# Mutating a minibinder against an Acinetobacter Sel1 repeat protein

The target is a Sel1 repeat protein from Acinetobacter, or possibly one domain of it: MIKYVIKMISSALLHSSNEEMQGMHSLILEANKNYVQGEYFEHLAIQHHQEFLLHHADSQTDPSNIDCRNAIWSFLNAALRGHKEAQYKLGICYLNGELGLERNFSLAELWLKKAADQGYAPANNALIHAYEKIVFS

The starting binder is a helical miniprotein of 86 residues: MSEEFERLRREFEEKVEKYERRLYESAKNGTLNEESVEAAFEELNNIYRKIMELLPSLDDEDLDELLDLPDMYMDLLGIYEAFKNR

The site is mostly helical. The target's W73, L76, N77 and L80 lie between its positively charged R69 and R81, and its L107, L110 and W111 form a neighboring hydrophobic patch. The binder meets this surface mainly through helices 2 and 3.

All structures and outcomes here are computed, and none is measured. Each mutation is made on the working design, the highest ranked so far, which at first is the starting binder.

## 1. M74Q

The binder's M74, on helix 3, only brushes the target's Q37, F41, W73 and S74. What happens when polar glutamine replaces it?

The design ranks far lower, and M74 stays. No reliable complex is predicted, so there are no new contacts to inspect. The starting interface may depend on even this light nonpolar contact.

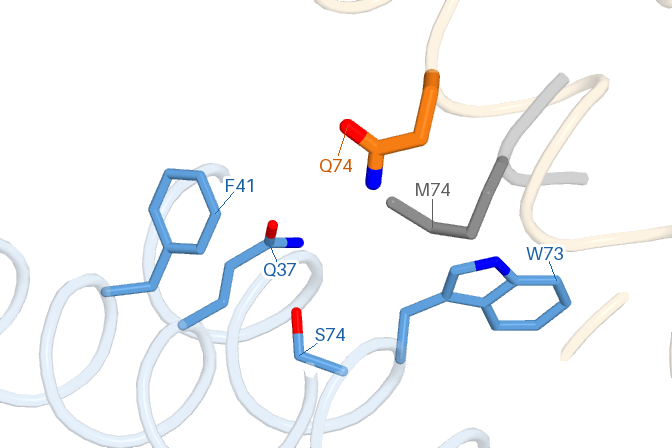
M74Q, with the old side chain in gray, the new one in orange and the target's Q37, F41, W73 and S74 in blue. Throughout, dashed lines are the polar contacts of just the one model drawn; the text counts only contacts that most of the models share.

## 2. F41W

On helix 2, the binder's F41 grazes the target's R69. How does the larger ring of tryptophan fare?

It ranks far lower and is dropped. The tryptophan does pack against the target's R69, the binder's L67 reaches the target's M1, and the binder's D71 no longer sits near the like charge of the target's E30. These changes look favorable and do not explain the fall.

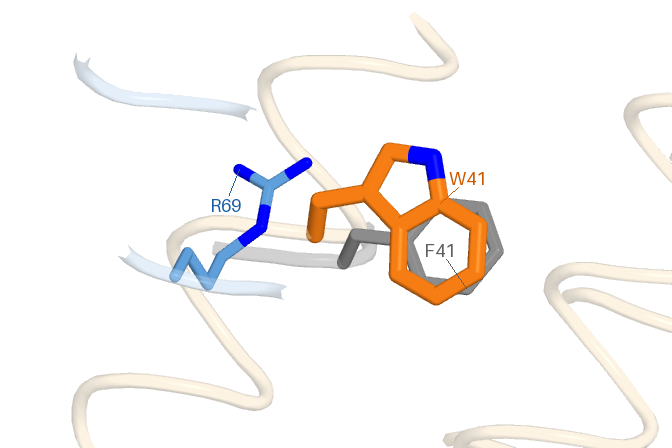
F41W beside the target's R69.

## 3. L69D

The binder's L69, on helix 3, makes only marginal contact with the target's W73. What does aspartate do here?

The variant ranks far lower, with no dependable binding arrangement, so leucine remains. Aspartate is charged and a poor helix former, and it may disturb helix 3 or the binder's own packing.

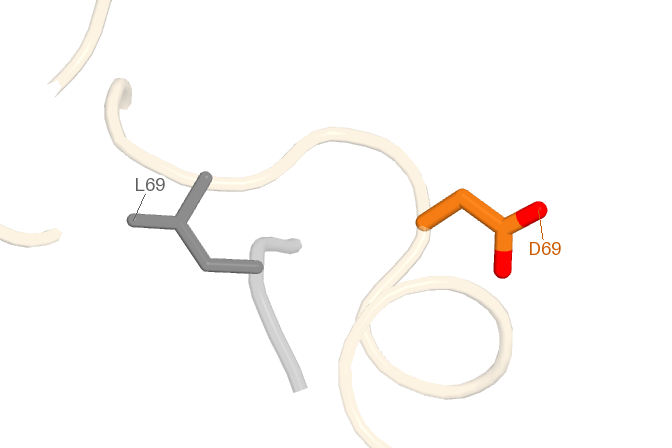
L69D laid onto the earlier design's pose, with no target residue near enough to draw.

## 4. P70A

The binder's P70 sits within helix 3, against the target's W73, L76, N77 and L80. How does alanine compare?

This design ranks higher, and P70A enters the working design. Alanine touches only the target's W73 and N77, while the binder's L67 gains contact with that same N77 and the binder's D71 is no longer close to the target's E30. Proline lacks the backbone hydrogen needed for helical hydrogen bonding, so alanine probably allows a more regular helix while remaining small enough to fit.

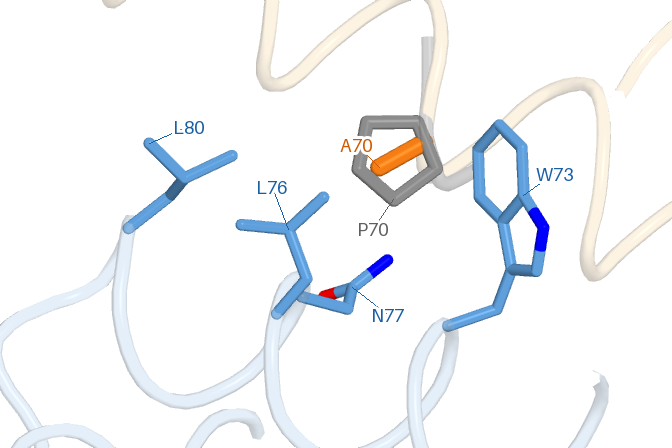
P70A with the target's W73, L76, N77 and L80.

## 5. M74Q

With P70A in place, the binder's M74 rests against the target's W73. What does glutamine do in this setting?

The ranking is about the same, and methionine is retained. Glutamine hydrogen bonds to the target's N34 and S74, which may offset the lost packing. Only P70A separates this design from design 1, suggesting that a better seated helix 3 tolerates a change that the original cannot.

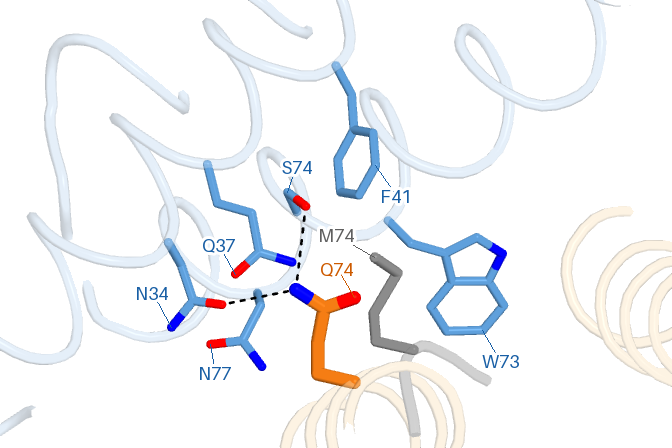
M74Q among the target's N34, Q37, F41, W73, S74 and N77.

## 6. L55Y

The binder's L55, on helix 2, nestles against the target's L107, L110 and W111. How does tyrosine suit this patch?

The design ranks lower, so L55 stays. Tyrosine keeps the target's L107 and L110 but loses W111. The binder's M52 picks up the target's L107, while the binder's L67 and A70 both lose the target's N77. The long, rigid ring probably fits the patch less well and shifts the binder enough to affect helix 3.

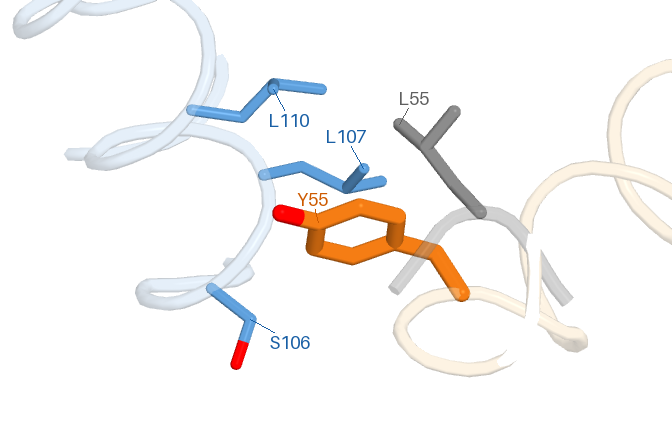
L55Y with the target's S106, L107 and L110, the old binder laid onto the new pose.

## 7. N45D

On helix 2, the binder's N45 lies against the target's R69 and hydrogen bonds to the target's W73. What follows from giving it a negative charge?

The rank hardly moves, and the mutation is not kept. Aspartate makes the same contacts, probably because it has a similar shape and can also accept a hydrogen bond from the indole ring. No salt bridge to the arginine appears.

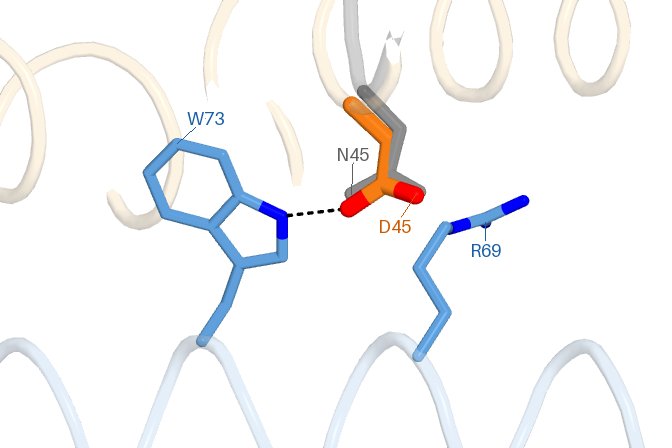
N45D next to the target's R69 and W73.

## 8. A70W

The binder's A70 touches the target's W73 and N77. What is the effect of tryptophan at this point on helix 3?

It ranks far lower, and alanine stays. The binder can no longer be placed with confidence. The helix likely lies too close to the target here to leave room for so large a side chain.

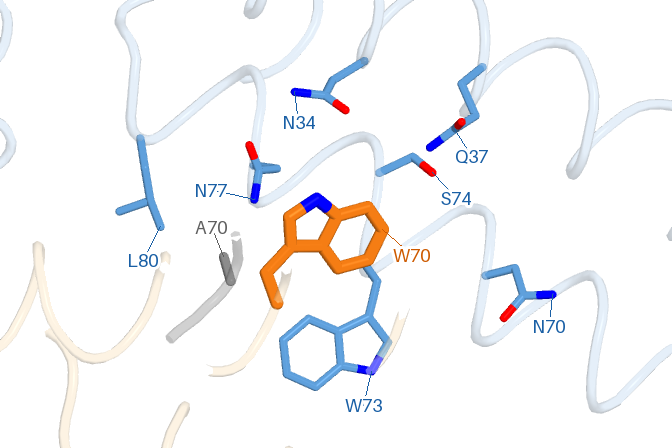
A70W amid the target's N34, Q37, N70, W73, S74, N77 and L80.

## 9. S57E

The binder's S57, on helix 2, has no consistent contact with the target. Does glutamate alter the ranking?

The design ranks about level, and serine remains. Glutamate finds no lasting partner either, so this position probably lies outside the interface.

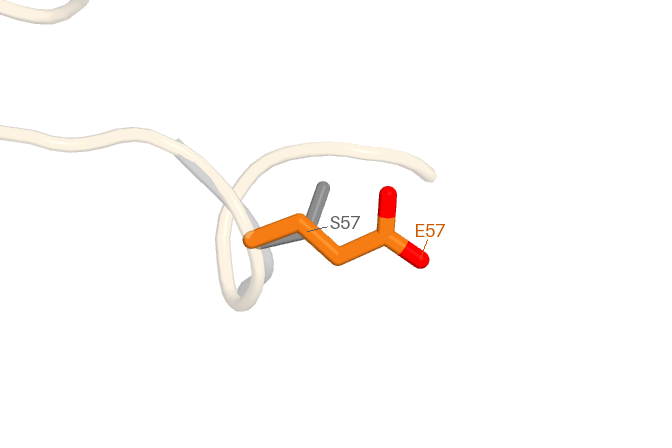
S57E, with no target residue close enough to show.

## 10. Y48L

In the working design, the binder's Y48 on helix 2 presses against the target's W73 and L76. How does leucine perform in its place?

Leucine ranks higher, making the working design P70A+Y48L. It touches the same target residues, so the contacts alone do not account for the gain. A compact, wholly nonpolar side chain may fit this surface more easily, and leucine also favors a helix more than tyrosine does.

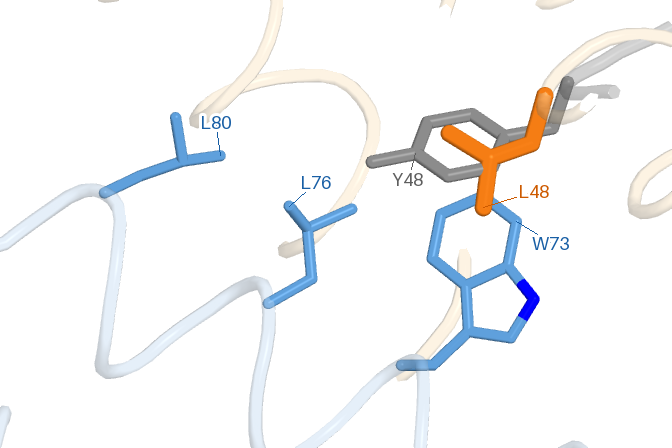
Y48L with the target's W73, L76 and L80.

## 11. L69M

The binder's L69 still only skims the target's W73. What happens with methionine?

The ranking is essentially unchanged, and L69 is retained. Methionine makes the same faint contact. Set beside L69D, this suggests that the position needs a nonpolar, helix-friendly residue more than a particular shape, although the two mutations are made on different working designs.

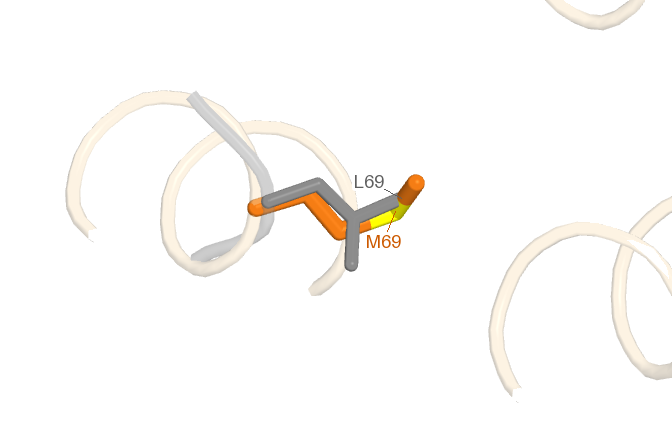
L69M, with no target residue within drawing distance.

## 12. L55M

The binder's L55 contacts the target's L107, L110 and W111. How does an unbranched methionine compare?

The two rank about equally, so leucine stays. Methionine reaches the same residues, though the binder's P56 loses the target's L110. Its flexible chain can probably adapt to the patch in a way that tyrosine cannot.

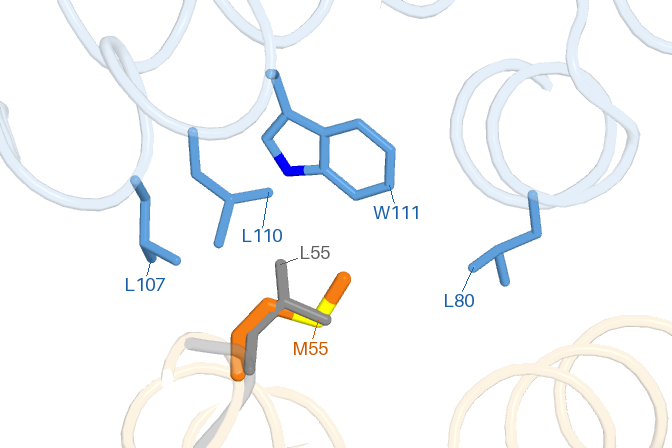
L55M facing the target's L80, L107, L110 and W111.

## 13. M52N

On helix 2, the binder's M52 leans on the target's L76. What does a shorter, polar asparagine bring?

The design holds about the same rank and is not adopted. Asparagine gives up the target's L76, hydrogen bonds to its Y94 and touches its L107. The new interactions appear to balance the lost one.

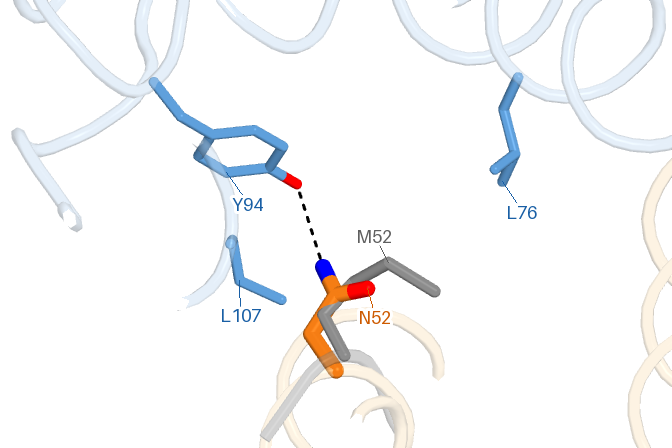
M52N with the target's L76, Y94 and L107.

## 14. N45M

The binder's N45 touches the target's R69 and forms a hydrogen bond with the target's W73. What if it becomes nonpolar methionine?

There is little change in rank, and N45 stays. Methionine packs against both target residues without the hydrogen bond, and the binder's F41 also settles against the target's R69. Packing seems able to stand in for the polar interaction.

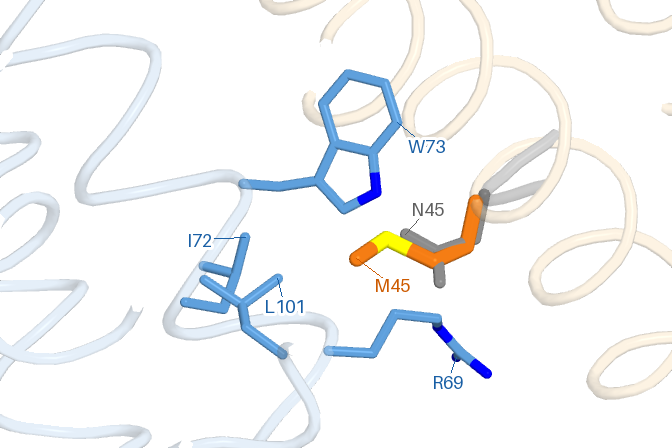
N45M near the target's R69, I72, W73 and L101.

## 15. Y73R

The binder's Y73, on helix 3, hydrogen bonds to the target's R69 and lies against the target's W73. How does positively charged arginine fare?

It ranks about the same, and tyrosine is kept. Arginine still packs against the target's W73 and now hydrogen bonds to the target's N70. Elsewhere, the target's R69 loses its salt bridge with the binder's E38 and sits near the binder's like-charged R49, while the binder's N45 loses its hydrogen bond. Arginine's combination of packing and hydrogen bonding may be enough to absorb these costs.

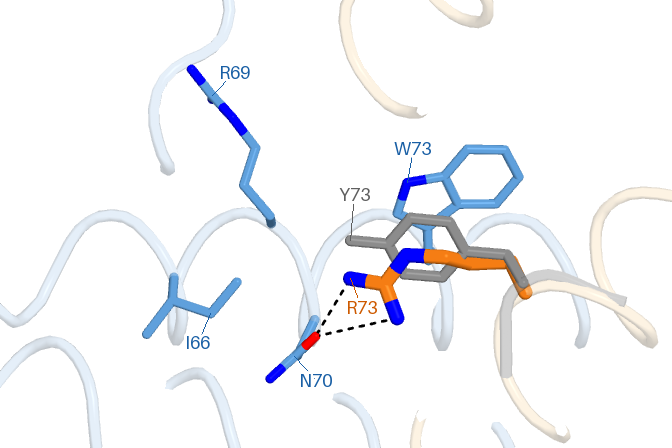
Y73R with the target's I66, R69, N70 and W73.

## 16. Y73E

The binder's Y73 again starts in contact with the target's R69 and W73. What does negatively charged glutamate do there?

This design ranks far lower and is discarded. No trustworthy complex emerges, despite the positive charge nearby on the target. Glutamate may be too short and polar to cover the target's W73 as tyrosine and arginine do.

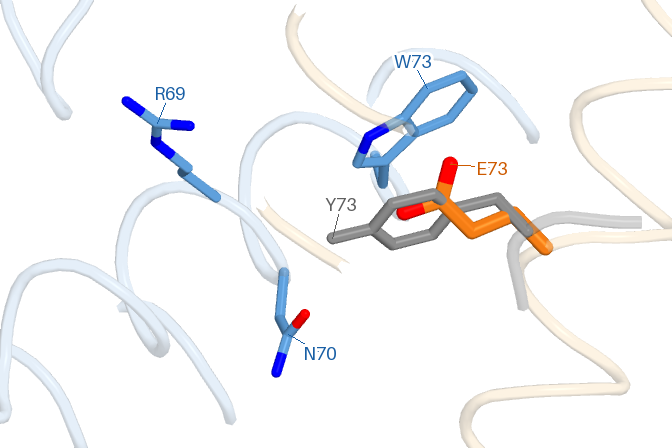
Y73E beside the target's R69, N70 and W73.

## 17. Y73W

The binder's Y73 offers packing to the target's W73 and a hydrogen bond to the target's R69. How does a larger aromatic residue compare?

Tryptophan ranks lower, so Y73 remains. The new ring packs against both target residues but makes no hydrogen bond. The binder's F41 gains contact with the target's R69, and the binder's M74 with the target's Q37. The extra packing apparently fails to make up for the missing bond or the added bulk.

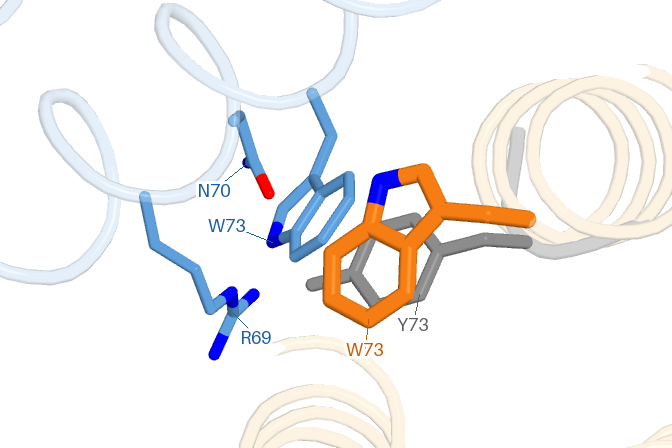
Y73W on the binder, with the target's R69, N70 and W73.

## The final design

The best design is P70A+Y48L, which ranks far higher than the start and has a confidently predicted interface: MSEEFERLRREFEEKVEKYERRLYESAKNGTLNEESVEAAFEELNNILRKIMELLPSLDDEDLDELLDLADMYMDLLGIYEAFKNR

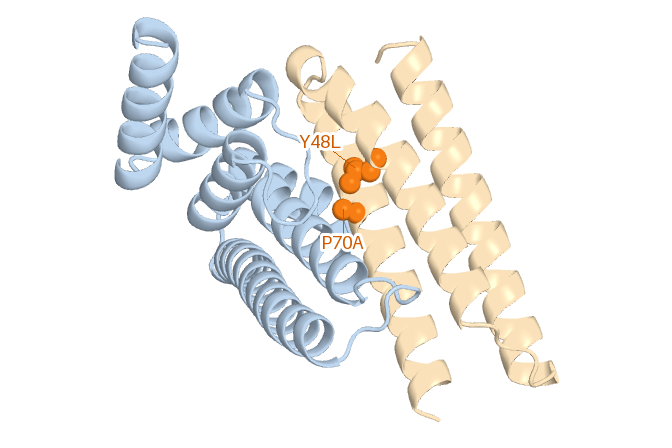
The whole final complex, with the target in pale blue, the binder in pale orange and the binder's L48 and A70 side chains as orange spheres.

## What this target wants from a binder

The predictions favor close, largely nonpolar packing around the target's W73, which meets the binder's F12, L48, A70, Y73 and M74. The binder's L48 and M52 cover the target's L76, the binder's L66 and L67 cover the target's L80, and the binder's L55 and P56 occupy the patch around the target's L107. Salt bridges flank this core, from the binder's E38 and E42 to the target's R69 and from the binder's D71 to the target's R81, though no mutation tests them directly.

On the binder, predicted binding is best served by a small, helix-friendly alanine at 70 and a compact leucine at 48. Position 55 suits leucine or methionine. Position 73 favors a side chain that both packs and hydrogen bonds, as tyrosine and arginine do. There is more latitude at 45, 52 and 57, and at 74 once A70 is present, although the alternatives tried there bring no gain.

The predictions disfavor proline and especially tryptophan at binder position 70, tryptophan at 41, tyrosine at 55, aspartate at 69, and glutamate or tryptophan at 73. Every mutation that introduces a larger aromatic side chain ranks lower, even when it adds contacts, so modelled binding to this surface appears to reward fit more than size.